The starting design was a minibinder of 89 residues, a bundle of three helices that sat on its target mainly through helix 1, helix 2 and the loop between them. The target was a GFA family protein from Paracoccaceae, and the sequence used may be one domain of it. The structures and the binding outcomes described here were all computed; none was measured.

Target sequence: MFPPLEGGCLCRIVRYRIAAAPVSVSICHCFSCRRAAGAPSVAWAVIPAEGFAFTAGGPARFASSPGVERTHCARCGTSLTFQSATDSIDVTVASLDDPEALTPDHEIWLAASPGRRSTPAGRATPRAGSGPAPEPQFPDAALPRPC

Starting design: GKEELETILKLLRIVFGQARRMVAEPTDREDDRKLRKGLIEIMKEVIEDAKDYVEEYKNSKDPEVRELVEQTREMIERAEDMLEKLMAL

This is the structural model for those sequences.
């Protein structure tokens, strides 16, 4: 049984609830996510659609592409969701009340250098997500660091 | 065994989600093009490894492993479909 999670925008006018285990939690570095969130990357929790509901306020909705809807708070700007299919919805991990409740799984960087076909299961750390350049396999810069 | 299937199924789901977002909001930007090329290569490797694990464990007597094999087969099909879309951008 999955204990429900809650979250919302910075100003708290928009609230939501997650009542189903995520299908995945990972970091996206693509241009659209960076531009929409104003951040160098965005952690997403992919939630079965029946497990997600807005519970207070109404988000602003933006049709960013055919069949795609992004939501954010119209008052404070917090990016909240991305949806491109009816069976799931992506929720920004940073908008959870407890963002440590969902940690991006197993992915630091997946380098564009696929020449090494090591075992994917835990025996060797995969390169971080969709990294653009072949740098050292474990650059400390690919992990979040204390400021 | 069970651990290998659980790990590869997680990886399939992660690369599928990353690909789905890129396919849903395509751009002609150079940095996205580079990301897309890297993702294509990683998806091919993850799919290949997933197929190998499915073949290795397809006749397992453990009901949990059999369930994971079926989930992995289904996710392979979805990932292959998404990879085709990603390659067509």
């Amino acid at each position: 049984m999955f204990p429900p999670l809650e979250g919302g925008c910075l100003c708290r006018i928009v609230r939501y609830r997650i009542a189903a285990a995520p299908v995945s939690v990972s970091i996206c570095h693509c241009f659209s996510c960076r531009r929409a969130a104003g951040a160098p990357s965005v952690a997403w929790a992919v939630i079965p659609a029946e497990g997600f509901a807005f519970t207070a306020g109404g988000p602003a909705r933006f049709a960013s592409s055919p069949g795609v809807e992004r939501t954010h708070c119209a008052r404070c700007g917090t990016s909240l969701t991305f949806q491109s299919a009816t069976d799931s919805i992506d929720v920004t991990v940073a908008s959870l009340d407890d963002p440590e409740a969902l940690t991006p799984d197993h992915e630091i960087w997946l380098a564009a250098s696929p020449g090494r076909r090591s075992t994917p299961a835990g025996r060797a750390t995969p390169r971080a997500g969709s990294g653009p350049a072949p740098e050292p396999q474990f650059p400390d810069a690919a992990l979040p660091r204390p400021c | 065994g069970k651990e290998e299937l659980e790990t590869i199924l997680k990886l399939l789901r992660i690369v599928f989600g990353q690909a789905r977002r890129m396919v849903a909001e395509p751009t002609d930007r150079e940095d996205d093009r580079k990301l897309r090329k890297g993702l294509i290569e990683i998806m091919k490797e993850v799919i290949e490894d997933a197929k190998d694990y499915v073949e290795e464990y397809k006749n397992s007597k453990d009901p949990e492993v059999r369930e994971l094999v079926e989930q992995t087969r289904e996710m392979i099909e979805r990932a292959e479909d998404m990879l085709e879309k990603l390659m067509a951008l």

On helix 1, the binder's K10 paired with the target's D105, R13 lay against V23, and I14 rested on S26 and D105. Q18 hydrogen-bonded to the backbone of I27. R20 and R21 both formed salt bridges with D90; R20 also hydrogen-bonded to S88, while R21 covered C28, W44 and F82. A24 gave a backbone hydrogen bond to S65. In the loop, E25 paired with R70, hydrogen-bonded to S64 and touched S32, V68 and F82, and R29 lay on F31 with the target's R34 and R35 uncomfortably near. On helix 2, D31 paired with R34, D32 held the backbone of F31, L35 sat on H29, and D49 paired with R117.

The first design carried the swaps R21Y and E45Q. Predicted binding was reduced, so the start remained the incumbent. On helix 1, Y21 still covered C28, W44 and F82 and added C33, but a hydrogen bond to D90 replaced arginine's salt bridge. On helix 2, E45 had only grazed P114 and R117, and Q45 reached nothing. The likeliest reason is the lost positive charge facing D90, though the two swaps came together.

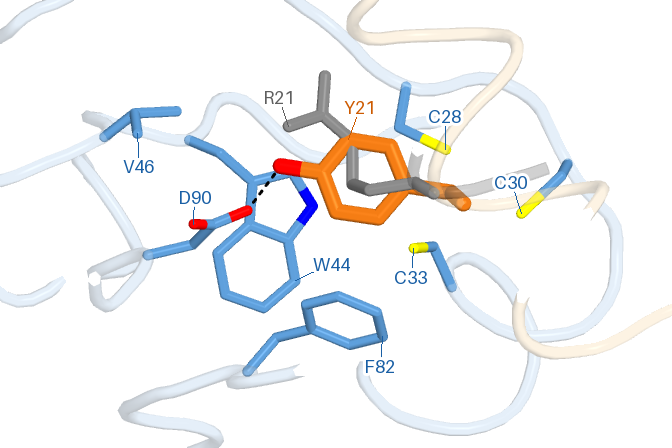
R21Y, with the old side chain in gray, the new one in orange and target residues including C33, W44, F82 and D90 in blue. Only one of the repeated predictions is pictured each time, with dashes for its possible hydrogen bonds; the discussion ignores those that don't recur across predictions.

The next design combined T7E on helix 1 with G38E on helix 2. It was predicted to bind better than the start and became the incumbent. The contacts don't explain why: T7 had touched nothing, E7 came near the target's E107, a like charge, and position 38 was free of the target before and after. The pose shifted a little, and the binder's R29 no longer crowded R35.

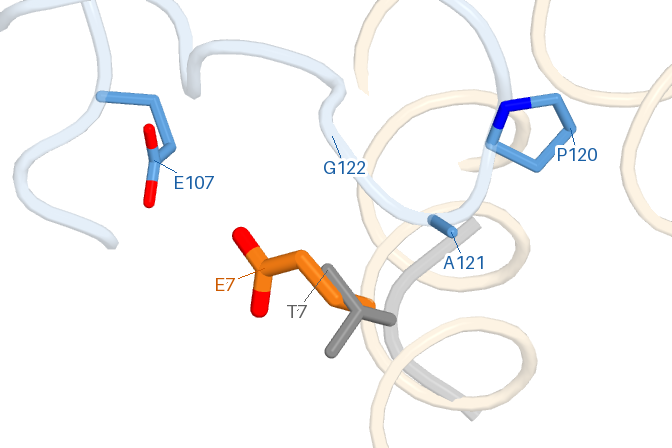
T7E, shown near the target's E107, P120, A121 and G122.

E25D and R29Q, both in the loop, came next. Predicted binding was essentially unchanged, and the incumbent stayed. D25 kept S32, S64 and the salt bridge with R70, and gained a backbone hydrogen bond to S32 and a side-chain one to S65, but gave up V68 and F82. Q29 still lay on F31, without arginine's charge beside R34. Gains and losses may simply have offset each other.

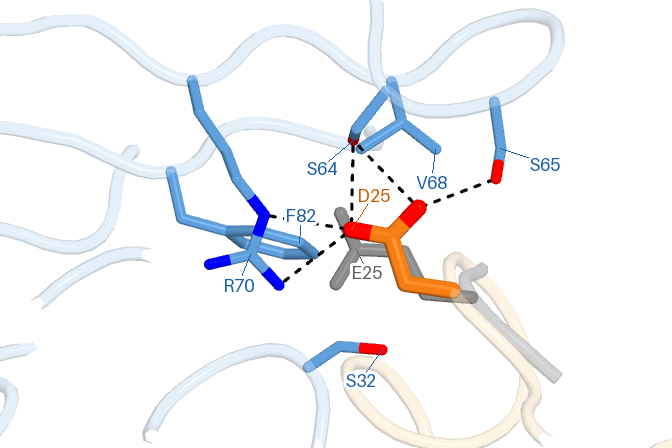
E25D, shown with the target's S32, S64, S65, V68, R70 and F82.

Another design changed four positions on helix 2: D32W, I42L, E45D and Y53K. It ranked lower than the incumbent. The binder settled into a different pose, in which W32 lay on W109 and no longer held F31. I42 had rested on A112, but L42 found no steady partner; positions 45 and 53 contributed nothing. Trading a charged, hydrogen-bonding side chain for a bulky aromatic one at 32 may have cost the original placement, but the swaps can't be separated.

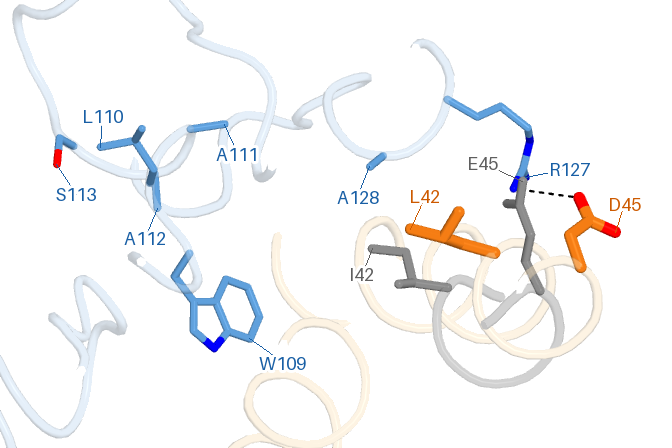
I42L and E45D, shown near the target's W109, L110, A112, S113 and R127.

R21Q, E25L, D32F and L35V were then made together. The computed affinity was far worse, and the incumbent held. No reliable pose came out, so the new side chains have no contacts to read. In the incumbent, R21 had paired with D90, E25 with R70, and D32 had held the backbone of F31, while L35 sat on H29. Removing three charged side chains at once probably left the target's own charges unanswered.

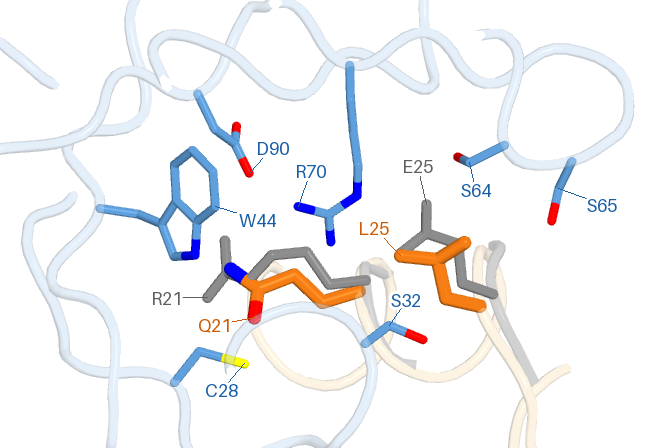
E25L and R21Q, laid onto the earlier design's pose beside the target's S32, S64, R70 and D90.

The following design held R20A, L35F, E45D and R78M. A large predicted loss followed, and nothing was carried forward. A20 lost both the hydrogen bond to S88 and the salt bridge with D90, and M78, on helix 3, lost arginine's salt bridge with D87. F35 left H29 for W109, while D45 lost a marginal touch on S113. Two missing positive charges beside an acidic patch offer a reasonable, if unproven, explanation.

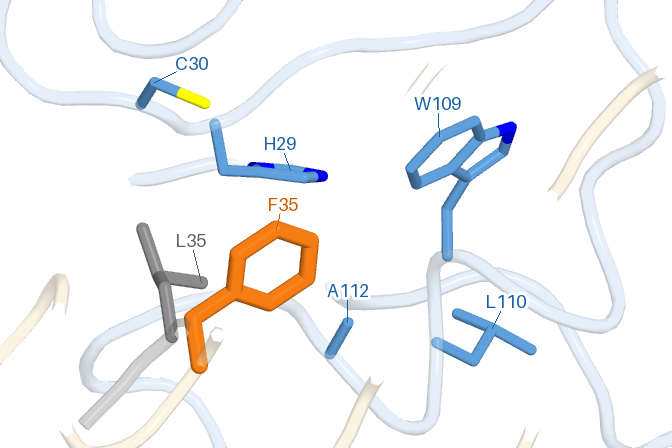
L35F, shown with the target's H29, C30, W109, L110 and A112.

A24Q, at the end of helix 1, was paired with E56N on helix 2. This design ranked far lower than the incumbent, again without a trustworthy pose. A24 had given its backbone hydrogen bond to S65, and E56 had only brushed P120. Glutamine is much larger than alanine, so crowding at 24 is a plausible cause, but no contacts confirm it.

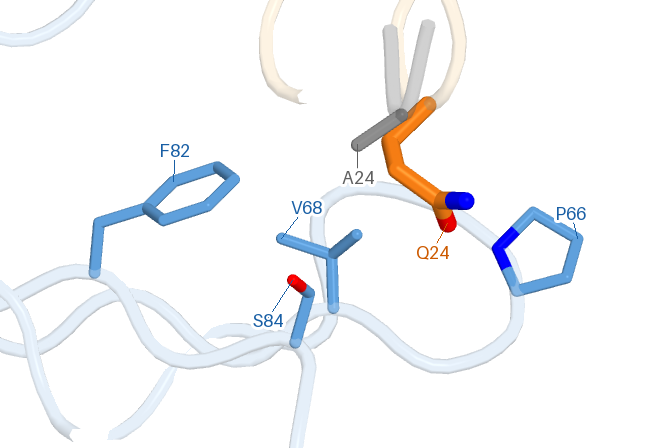
A24Q, shown near the target's P66, V68, F82 and S84.

R13M on helix 1 and E48W on helix 2 made up the next design. It was predicted to bind worse, and the incumbent stayed. M13 still lay against V23, as R13 had, and position 48 faced no target residue in either version. The pose shifted, but the contacts give no clear reason for the loss.

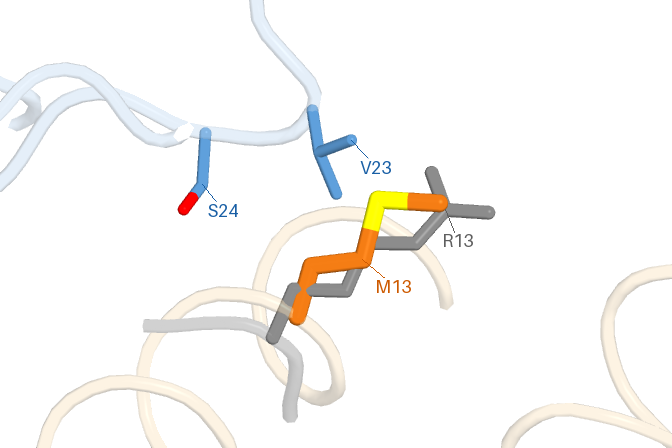
R13M, shown with the target's V23 and S24.

Position 13 changed again in a design with R13K and I42E. Affinity was expected to fall, and the incumbent was kept. K13 let go of V23, and E42 lost the contact with A112. Elsewhere, K10 lost its salt bridge with D105, I14 moved from D105 to H106, and Q18 dropped its hydrogen bond to the backbone of I27. A charged side chain suits the greasy spot at A112 poorly, which may have contributed.

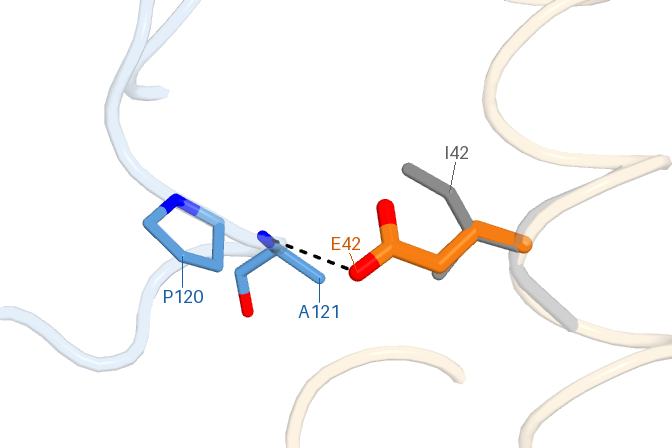
I42E, with the old binder laid onto the new pose near the target's P120 and A121.

R21Y returned, now beside D49Y on helix 2. Predicted binding was much reduced. Y21 again covered C28, C33, W44 and F82 and hydrogen-bonded to D90, without the salt bridge. D49 had been idle in the incumbent, whereas Y49 lay on R123 and T125 and hydrogen-bonded to T125. R78 lost its partner D87. The new contacts evidently didn't make up for the missing charge pairs, if those were the cause.

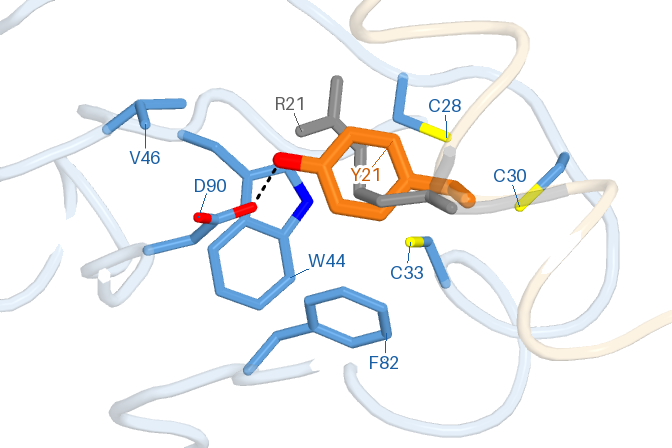
R21Y beside D49Y, shown at the target's C28, C33, W44, F82 and D90.

E25D came back too, this time with D31E on helix 2. The design ranked higher than the incumbent and replaced it. D25 kept S64 and the salt bridge with R70, added S65 and gained a backbone hydrogen bond to S32. E31 held the same salt bridge with R34 that D31 had. R21 now reached C33, and A24 touched V68 and F82. The shorter acid may have let the neighboring residues settle closer, though either swap could have helped.

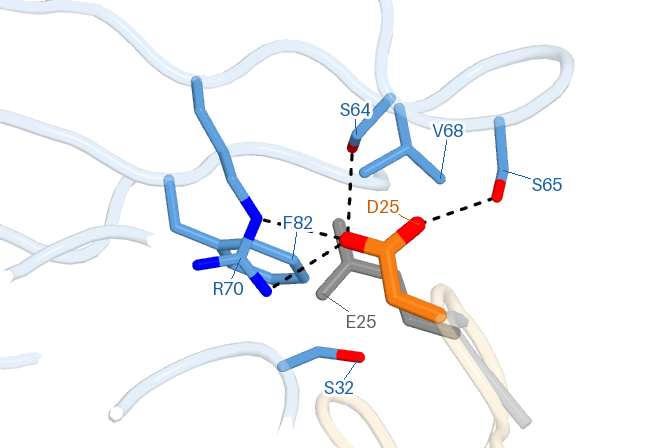
E25D, shown with the target's S32, S64, S65, V68, R70 and F82.

The next design brought E7Q, R21M, L35M and E38M. It was predicted to bind far worse, and the incumbent stood. M21 covered the same C28, C33, W44 and F82 but couldn't pair with D90; R20 took up that salt bridge and gave up S88. M35 still sat on H29, M38 moved from P134 to P139, and Q7 touched nothing. R13 and I14 lost V23 and S26. With the greasy contacts at 21 intact, the missing charge is again the likeliest culprit there.

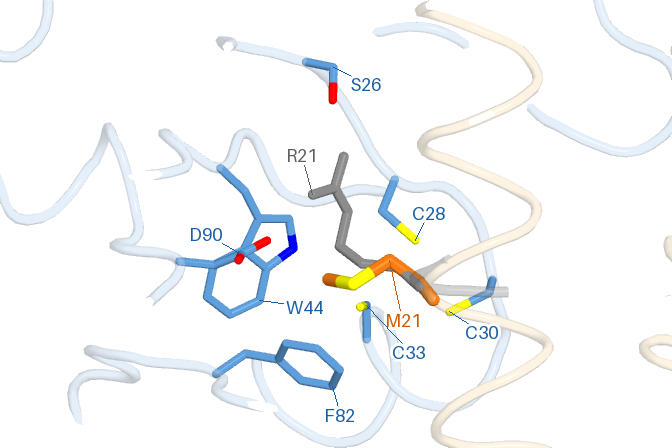
R21M, shown with the target's C28, C33, W44, F82 and D90.

L35P on helix 2 and R78G on helix 3 followed. The predicted loss was large. P35 no longer reached H29, and G78, having no side chain, left D87 unpaired. R20 shifted from S88 to S84 and D90, while R21 lost C28 and C33. Both swaps removed a contact, so the blame can't be divided.

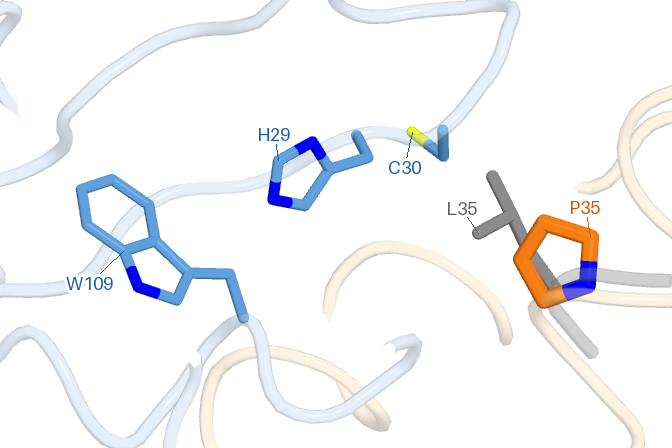
L35P, shown near the target's H29, C30 and W109.

G17A, E31D, I42V and D52E were combined next. The design was predicted to bind better, and all four swaps were carried forward. A17, on helix 1, grazed S24 and V46 where glycine had touched nothing. D31 kept the salt bridge with R34. I42 had rested on W109, whereas V42 only skimmed L110, and position 52 stayed clear of the target. L35 gained C30. A small greasy side chain at 17 may have helped, but the contacts don't single out any swap.

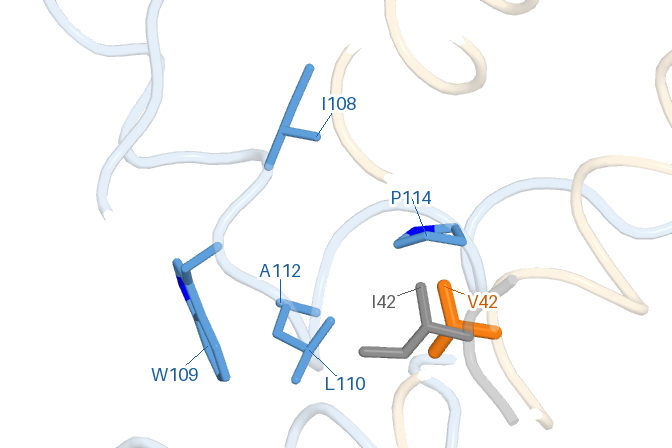
I42V, shown with the target's I108, W109, L110, A112 and P114.

Helix 2 changed again with D31L and E38D. Affinity was predicted to drop sharply, so the incumbent stayed. L31 lay on F31 but gave up the salt bridge with R34, while position 38 touched nothing either way. A24 lost its backbone hydrogen bond to S65, and R21 lost C33. Swapping an acid for a greasy side chain beside R34 probably explains much of the drop.

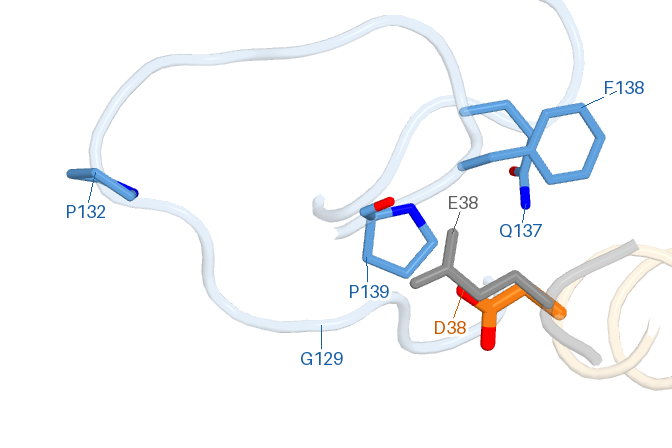
E38D, shown near the target's G129, P132, Q137, F138 and P139.

Another design joined R13T, R20Q and M22W on helix 1 with Y53Q on helix 2. It ranked far below the incumbent. T13 kept V23, and W22 settled on C30, which M22 had merely grazed. R20 had paired with D87 and hydrogen-bonded to S88, but Q20 only brushed S84 and A85. A24 lost S65, and Q53 was as idle as Y53. The lost charge at 20 is the plainest candidate.

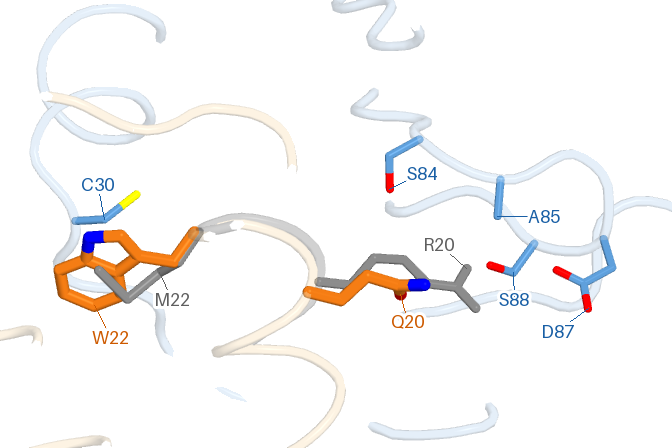
R20Q and M22W, shown with the target's C30, S84, A85, D87 and S88.

R29K in the loop was joined by R78Q on helix 3. Predicted binding was reduced, and the incumbent was retained. K29 lost F31, although it kept the positive charge, and Q78 lost the salt bridge with D87. R21 let go of C28 and C33, and A24 of S65. The missing charge at 78 may have mattered, but position 29 changed too.

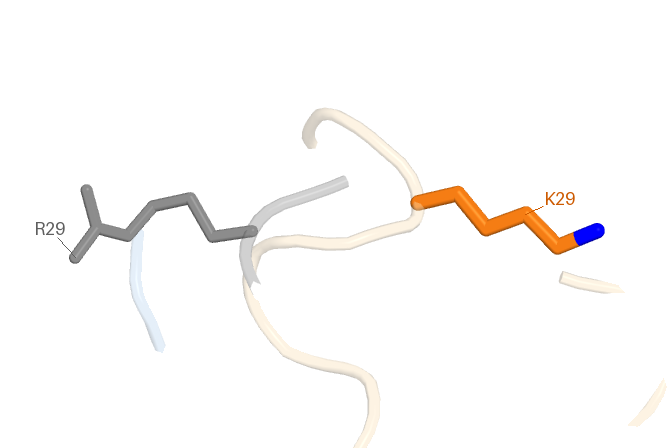
R29K, with the old binder laid onto the new pose and no target residue close enough to be drawn.

The best design overall was therefore the one that brought in G17A, E31D, I42V and D52E. It differed from the start by T7E, G17A, E25D, G38E, I42V and D52E, and was predicted to bind far better.

Final design: GKEELEEILKLLRIVFAQARRMVADPTDREDDRKLRKELIEVMKEVIEDAKEYVEEYKNSKDPEVRELVEQTREMIERAEDMLEKLMAL

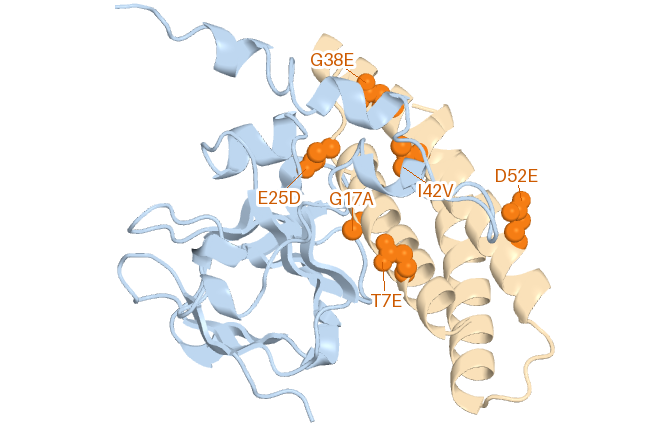
The whole final complex, with the target in pale blue, the binder in pale orange and the side chains that differ from the start as orange spheres.

For this target, the predictions favor a binder that answers charge with charge around a greasy center. Arginine at 21 suited its site best: it lay over C28, C33, W44 and F82 while pairing with D90. Tyrosine, glutamine and methionine all ranked lower there, always alongside other swaps. Arginines at 20 and 78 met the acidic D87, with R20 also reaching S88, and every uncharged replacement came in a design that fared worse.

Acids were favored opposite the target's arginines. Aspartate at 25 served R70, S64 and S65, and at 31 either acid paired with R34, whereas leucine at either position came with a large predicted loss. D32 held the backbone of F31, and the aromatic swaps there coincided with a changed or unreliable pose.

Position 24 appears to want something small, and 35 a leucine against H29 and C30; valine, phenylalanine, methionine and proline all fared far worse, though never alone. At 42, valine appeared in a better design, leucine and glutamate in worse ones. Arginine at 13 was never bettered, for reasons the contacts leave open.

What to avoid, then, is trading away a paired charge for extra greasy or aromatic contact, or adding bulk at 24. The benefit of the glutamates at 7 and 38 is predicted but unexplained, and because the swaps always came in groups, each of these lessons remains a lead to check one change at a time.